Interviewer: The target is a CENP-V/GFA domain-containing protein from Alphaproteobacteria, possibly one domain of it: MTTVGNCLCGSIEVTCDSEPSEIIACHCTSCQAATGGVATYNIVMPETSCRVSKGTPKKFVENADSGESLERFFCGDCGSPIYSATPTFAGHLIIKAGLFLGLKNLKIVTNIFTKSAPEWAPRQKGIPESEGMPG

The starting nanobody, numbered sequentially like the target, is: QVQLVESGGGLVQAGGSLRLSCAASGFTISKATVWWYRQAPGKEREWVAAILTSVGLTWYADSVKGRFTISRDNAKNTVYLQMNSLKPEDTAVYYCNVFRIDDSGEVYNYWGQGTQVTVSA

Computed backbone of the complex, before any changes:
Amino acid sequence: MTTVGNCLCGSIEVTCDSEPSEIIACHCTSCQAATGGVATYNIVMPETSCRVSKGTPKKFVENADSGESLERFFCGDCGSPIYSATPTFAGHLIIKAGLFLGLKNLKIVTNIFTKSAPEWAPRQKGIPESEGMPG
Amino acid sequence: QVQLVESGGGLVQAGGSLRLSCAASGFTISKATVWWYRQAPGKEREWVAAILTSVGLTWYADSVKGRFTISRDNAKNTVYLQMNSLKPEDTAVYYCNVFRIDDSGEVYNYWGQGTQVTVSA
Repeated sequence: MTTVGNCLCGSIEVTCDSEPSEIIACHCTSCQAATGGVATYNIVMPETSCRVSKGTPKKFVENADSGESLERFFCGDCGSPIYSATPTFAGHLIIKAGLFLGLKNLKIVTNIFTKSAPEWAPRQKGIPESEGMPG
Repeated sequence: QVQLVESGGGLVQAGGSLRLSCAASGFTISKATVWWYRQAPGKEREWVAAILTSVGLTWYADSVKGRFTISRDNAKNTVYLQMNSLKPEDTAVYYCNVFRIDDSGEVYNYWGQGTQVTVSA
């Protein structure tokens, strides 16, 4: 089943060969700054299953104190975040769930970096959480 | 019937290793978040490792990073916890937990019975 996601202006398109269903919500301060919101909502897919099928996102490289990098890709025309990539989980794309309008079965299955989560924003009850940094 | 069974616990000297298994029956573990928790006597239960079984993404508590590795074998419907460089502080009952939401939005939160790990000085 092919699933297609688009940025706000339509310049960037992401195509996945299967229907995504699981969201990891990351509440770190970088994710808050990158979106202007409470978190990023991420669908992790093998890069063999998902690709940018239209347009070319711009890249911002974020370096962690550990020496690890995170590459954040976004639409240069409208600003929509598209996906992230990191050497820690090579071979996978961390795609932003909001690109997939109309998918009804997307579910948050975990919240990470909840130590940094803004107190003004509620989260779904009963979802497992981890407070600290991923390994 | 739905069941989670932990195994692989035991007594080991400090610096040793153990491999825990969490085998699921009655449901598929391949699309779930699986957590290992531990609880020492008189302490609150704490999480130690987790895996998103659909893609194999893992994360760890700071106290076990670099020593513990969580992995999955979706064909065997099983998640593992490899525990290396064990310390007396790792002594606890270890539980696996499976968190799953199905297509209809129903939440399933399954716990195993636990397996004892004892690390002698």

Designer: All the structures and binding effects here are computed predictions, and none is a measurement.

Interviewer: The starting nanobody is our template. Its Gly56, in CDR2, grazes target Phe89, and its Asp103, in CDR3, grazes target Asn105 and Lys107. What is the net effect of G56F/D103G?

Designer: A net loss in predicted binding. The design has no reliable placement on the target. Removing one glycine and adding another could disturb both loops, but their effects can't be separated.

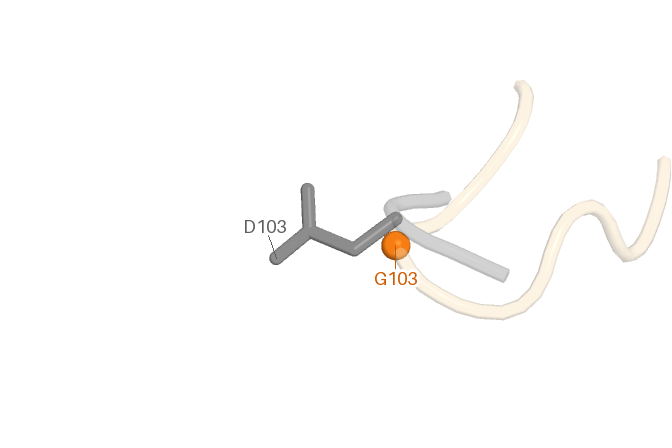
D103G overlaid on the template's pose, with the old side chain gray and the new orange; target residues, blue in these close-ups, are too distant to appear. Dashes in these pictures mark polar contacts in a single prediction; only those that persist from model to model count as bonds in the text.

Interviewer: Binder Leu52, in CDR2, rests against target Ile24. Should I prioritize L52Y?

Designer: No, deprioritize it; predicted binding falls. The complex becomes uncertain, so I can't name new contacts. Tyrosine's broad, rigid ring may fit poorly where leucine meets this hydrophobic strand residue.

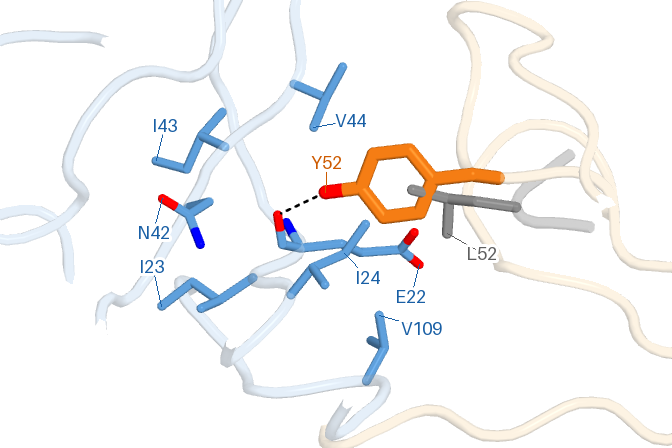
L52Y with target Glu22, Ile24, Val44 and Val109 among its neighbors.

Interviewer: Is the binder improved by L52K, at that same leucine beside target Ile24?

Designer: It appears not; predicted binding worsens, and no convincing arrangement emerges. Lysine is flexible, but it probably brings a charge to a spot that suits a compact, nonpolar side chain.

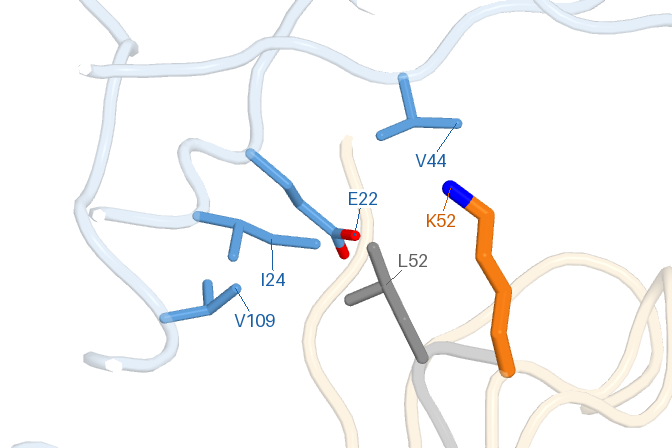
L52K with target Glu22, Ile24, Val44 and Val109.

Interviewer: Binder Ser54, also in CDR2, hydrogen-bonds to target Glu22. Before I order S54Y, does it hurt binding?

Designer: Yes, binding is predicted to suffer, and the docking is unresolved. Tyrosine also has a hydroxyl, but much farther from the backbone, so it may be unable to make serine's short-range bond.

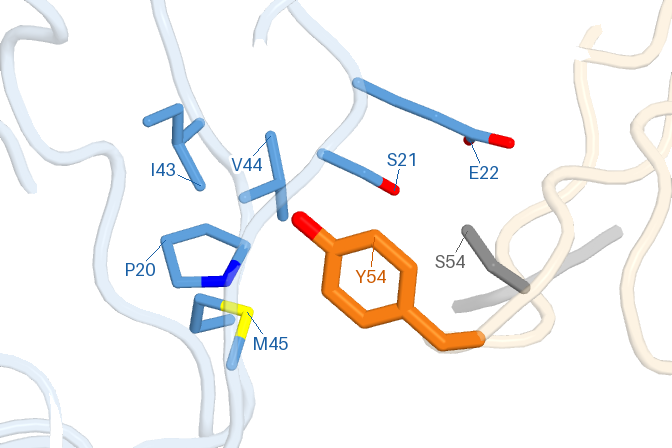
S54Y near target Ser21, Glu22, Val44 and Met45.

Interviewer: Binder Trp59, in CDR2, lies against target Thr110 and Ile112 and hydrogen-bonds to Ser130. Binder Phe99, in CDR3, contacts target Val109, Ile127 and Pro128. Any penalty from W59M/F99Y?

Designer: Yes, a predicted penalty, with no dependable pose. Methionine lacks tryptophan's flat surface and hydrogen-bond donor, while tyrosine brings a hydroxyl toward nonpolar residues. Either could be responsible.

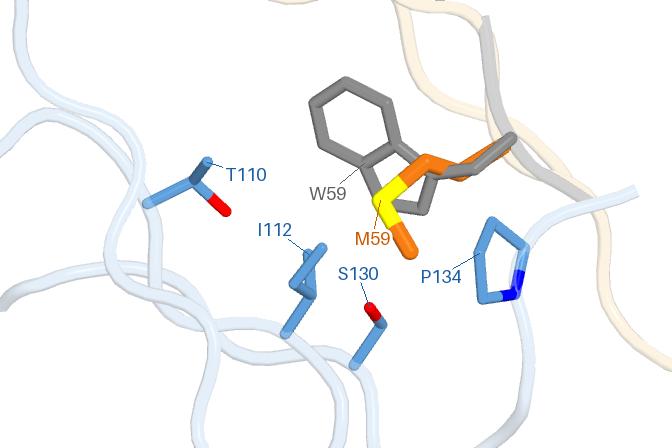
W59M on the template's pose, with target Thr110, Ile112, Ser130 and Pro134.

Interviewer: In the binder's CDR2, Gly56 brushes target Phe89 and Leu57 presses against it. With G56E/L57Y, is binding tightened or loosened?

Designer: Loosened, by the look of the prediction, which can't settle on a binding mode. The loop may need glycine's flexibility, or the tyrosine may crowd Phe89; this pair doesn't say which.

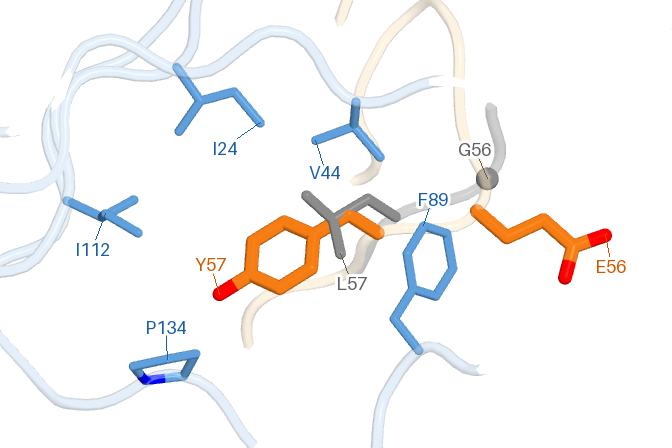
G56E/L57Y on the template's pose, near target Ile24, Val44, Phe89 and Ile112.

Interviewer: Binder Lys31, in CDR1, hydrogen-bonds to target Ser21 and lies along Glu22. Binder Val55, in CDR2, contacts target Val44. What does K31S/V55I do overall?

Designer: It gives a net loss in computed binding and leaves the nanobody's position in doubt. Serine gives up lysine's reach and its positive charge beside Glu22, though the larger isoleucine could also be the problem.

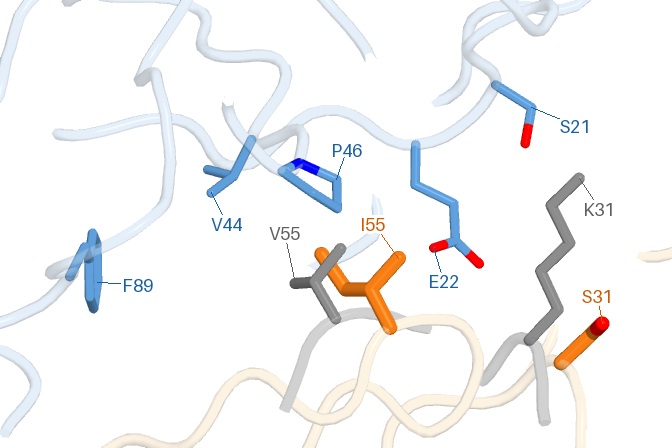
K31S/V55I with target Ser21, Glu22, Val44, Pro46 and Phe89.

Interviewer: Binder Leu57 leans on target Phe89, and binder Ile101, in CDR3, on target Lys107. Does L57Q/I101V deserve priority?

Designer: No; predicted binding falls, and there is no trustworthy complex to inspect. Glutamine is more polar than leucine and valine is shorter than isoleucine, so either might weaken a nonpolar contact.

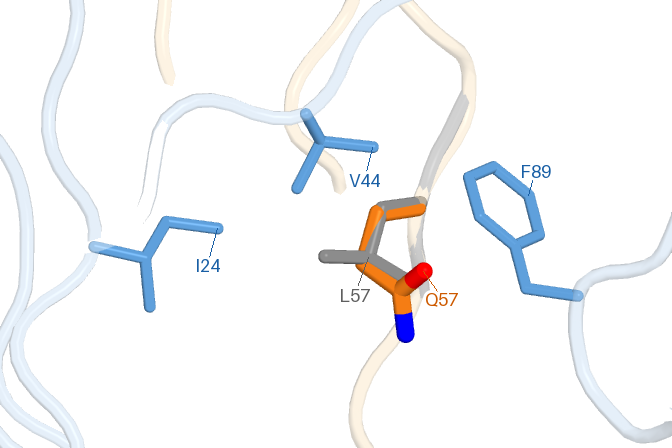
L57Q on the template's pose, with target Ile24, Val44 and Phe89.

Interviewer: Does I101V alone improve the binder, where the isoleucine meets target Lys107?

Designer: It appears not; modelled binding worsens, again without a firm placement. Losing one carbon is enough, which suggests a close fit against the lysine's hydrocarbon stem. The previous loss therefore needn't come from L57Q.

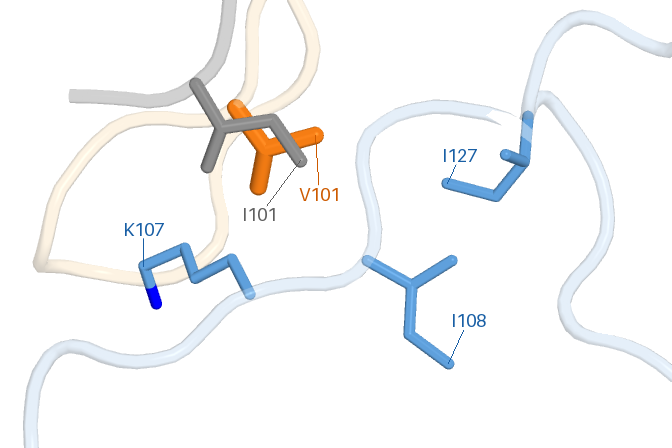
I101V beside target Lys107, Ile108 and Ile127.

Interviewer: Binder Gly105, in CDR3, only skims target Lys107. Before G105I goes on the order sheet, does it hurt?

Designer: Yes, predicted binding suffers, and the orientation is unclear. So faint a contact explains little. The loop may rely on a backbone shape that glycine allows and branched isoleucine resists.

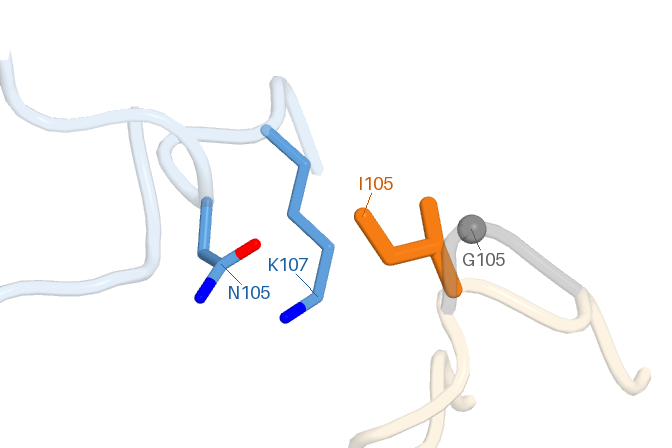
G105I near target Asn105 and Lys107.

Interviewer: Neither binder Thr28, in CDR1, nor binder Val107, in CDR3, keeps a steady contact with the target. Any penalty from T28S/V107Q?

Designer: None; it's a predicted bonus, and this design becomes the template. Binder Gln107 hydrogen-bonds to the backbone of target Lys125 and sits against Gly126. Binder Ser28 still makes no consistent contact, and Val55 loses its contact with target Val44. Glutamine's longer, polar side chain is a plausible cause, since it reaches exposed loop backbone, but neither replacement is tested alone.

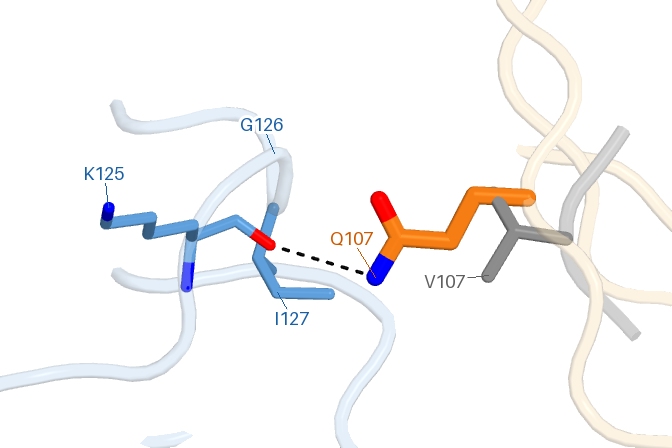
V107Q with target Lys125, Gly126 and Ile127.

Interviewer: In this template, binder Thr33, in CDR1, lightly touches target Val109 and Thr110. Does T33N tighten or loosen binding?

Designer: It loosens it greatly in the prediction, and no credible pose remains. Those light contacts don't account for so large a drop. Asparagine may offer too little nonpolar surface here.

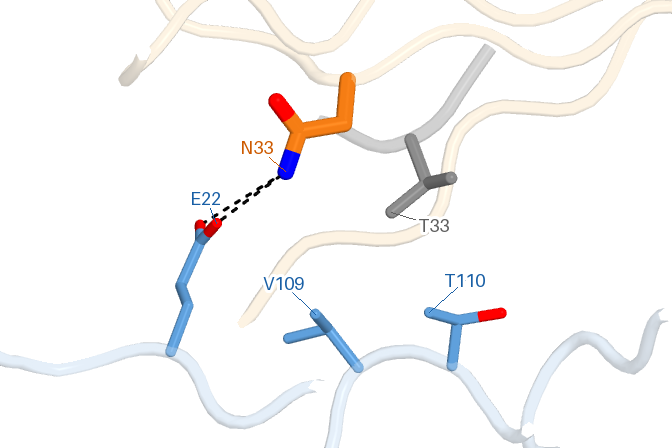
T33N near target Glu22, Val109 and Thr110.

Interviewer: Binder Trp35, in CDR1, now spans target Thr110, Pro128, Glu129 and Ser130. What is the net effect of W35T?

Designer: A large net gain in predicted binding, making this the new template. Thr35 itself only grazes target Pro128, but other binder residues engage: Thr33 settles against Pro128, Leu52 reaches target Val109, and framework Trp47 hydrogen-bonds to target Ser130, while Trp59 loses its bond to that serine. I infer that the bulky tryptophan keeps its neighbors from seating well, despite its own contacts.

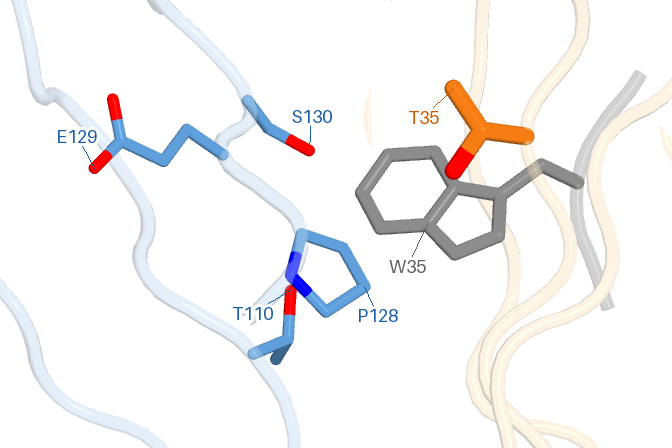
W35T with target Thr110, Pro128, Glu129 and Ser130.

Interviewer: Binder Leu52 now contacts both target Ile24 and Val109. Should I prioritize L52G?

Designer: No; predicted binding falls steeply, and the complex can't be placed with confidence. Glycine probably leaves a gap between two hydrophobic residues. Together with the tyrosine and lysine results, this suggests that leucine's size and nonpolar character both matter.

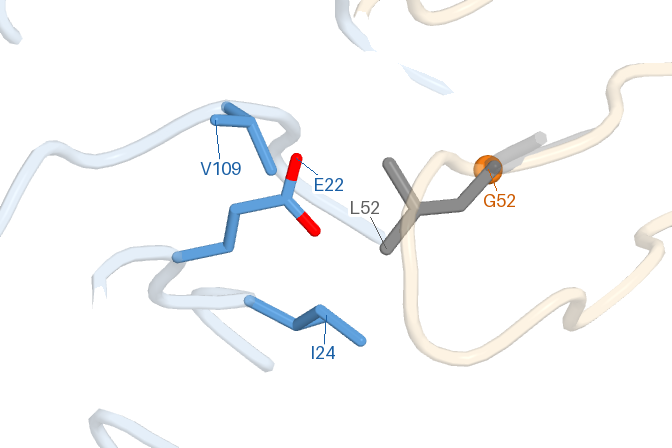
L52G on the template's pose, with target Glu22, Ile24 and Val109.

Interviewer: Binder Thr33 now hydrogen-bonds to the backbone of target Val109 and rests on Pro128. Is the binder improved by T33W?

Designer: It appears not; predicted binding is about the same, so the template stays. Trp33 keeps the Pro128 contact and both lies against and hydrogen-bonds to target Thr110. Binder Trp59 trades Thr110 for target Phe89 and Gly132, and binder Lys65 bonds to the backbone of target Pro134. However, the binder loses Trp47's bond to Ser130 and Leu52's contact with Val109. The changes seem to cancel. Threonine and tryptophan both combine a hydrogen-bond donor with nonpolar surface, which may distinguish them from asparagine, though that was tried on an earlier template.

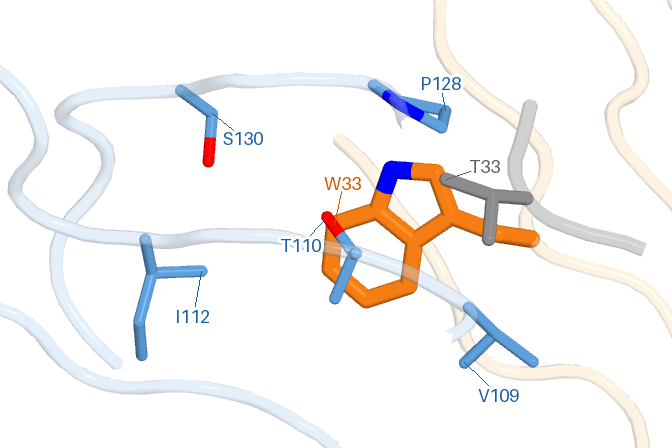
T33W with target Val109, Thr110, Ile112, Pro128 and Ser130.

Interviewer: Binder Phe99 sits against target Val109, Ile127 and Pro128. Before I order F99W, does it hurt binding?

Designer: No, it's actually predicted to help, and this becomes the template. Trp99 keeps all three contacts and adds a hydrogen bond to the backbone of target Gly126. Binder Trp47 shifts its bond from target Ser130 to the Glu129 backbone, binder Trp59 meets Ser130, and binder Lys65 bonds to the target's Pro134 backbone. The indole likely suits this patch by covering nonpolar residues while offering an NH at their edge. Tyrosine here was only tried alongside W59M, so its own effect is unknown.

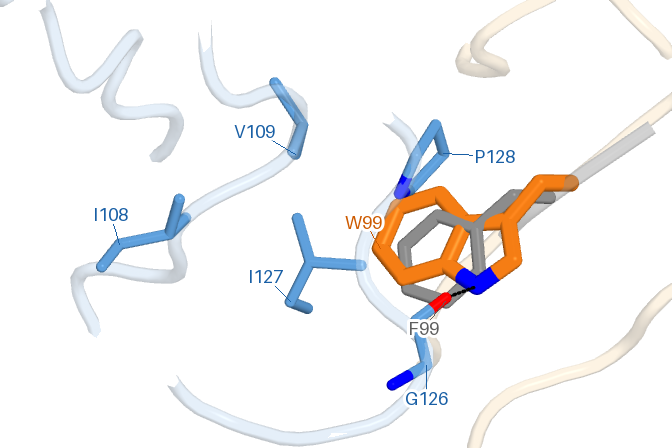
F99W with target Ile108, Val109, Gly126, Ile127 and Pro128.

Interviewer: Binder Ala50, in CDR2, is in marginal contact with target Ser130, and binder Ile101 still rests on target Lys107. Any penalty from A50N/I101L?

Designer: Yes, a heavy predicted penalty. Asn50 only brushes target Thr110, Glu129 and Ser130. Leu101 still contacts Lys107, but the backbone of binder Asp103 loses its hydrogen bond to that lysine. Asparagine may bury an unsatisfied amide, or leucine's different branching may shift CDR3; I can't separate the two.

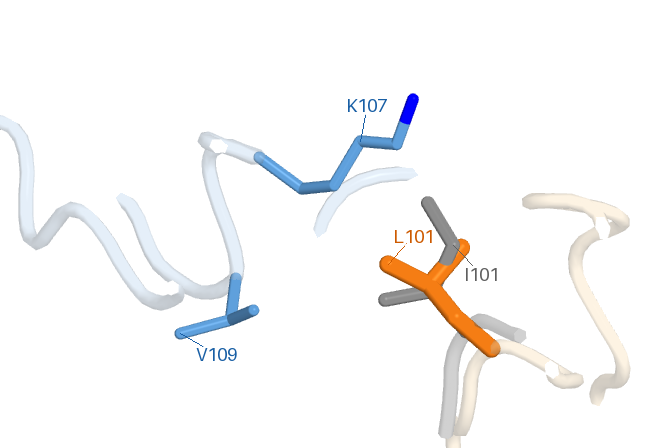
I101L beside target Lys107 and Val109.

Interviewer: And with I101W, replacing that same isoleucine against target Lys107, is binding tightened or loosened?

Designer: Much loosened, going by the prediction. Trp101 contacts target Glu22 and Val109 instead, and binder Lys65 gains a contact with target Met133. Binder Lys31 loses both target Ser21 and Glu22, and Asp103's backbone bond to Lys107 disappears. The large ring seems to displace Lys31 while abandoning the target lysine. Since valine also fares worse, the site probably depends on isoleucine's particular size and shape.

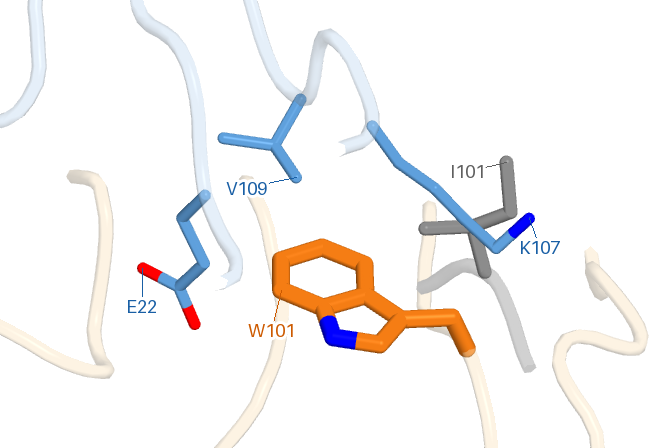
I101W with target Glu22, Lys107 and Val109.

Interviewer: Which design is best overall?

Designer: The one carrying T28S/W35T/F99W/V107Q. It has a confidently modelled interface and is predicted to bind far better than the start: QVQLVESGGGLVQAGGSLRLSCAASGFSISKATVTWYRQAPGKEREWVAAILTSVGLTWYADSVKGRFTISRDNAKNTVYLQMNSLKPEDTAVYYCNVWRIDDSGEQYNYWGQGTQVTVSA

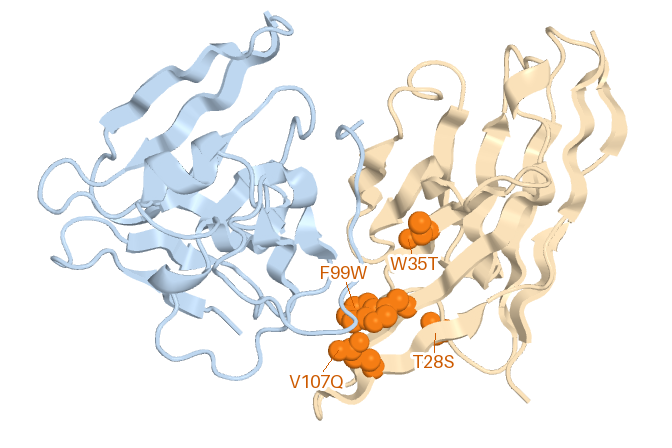
The final complex, with the target pale blue, the binder pale orange and the side chains that differ from the start as orange spheres.

Interviewer: What does this target want from a binder?

Designer: The predictions favor closely fitted nonpolar side chains, surrounded by hydrogen bonds. On the binder, that means Leu52 against target Ile24 and Val109, Trp99 over target Val109, Ile127 and Pro128, and Ile101 against target Lys107. Binder Leu57, on target Val44 and Phe89, and Trp59, reaching from target Ile24 and Ile112 to Pro134, extend that surface, though neither is tested alone.

Around these, binder Lys31 and Ser54 hold target Ser21 and Glu22. Many other bonds go to target backbone: from binder Thr33 to Val109, Gln107 to Lys125, Trp99 to Gly126 and Trp47 to Glu129, and from binder Thr58, Tyr60 and Lys65 to the Met133–Gly135 tail.

The predictions also favor small threonine over tryptophan at binder position 35, apparently because it lets the neighbors close in. They argue against a ring, a positive charge or a gap at 52, shrinking or enlarging Ile101, asparagine at 33, tyrosine at 54 and isoleucine at 105.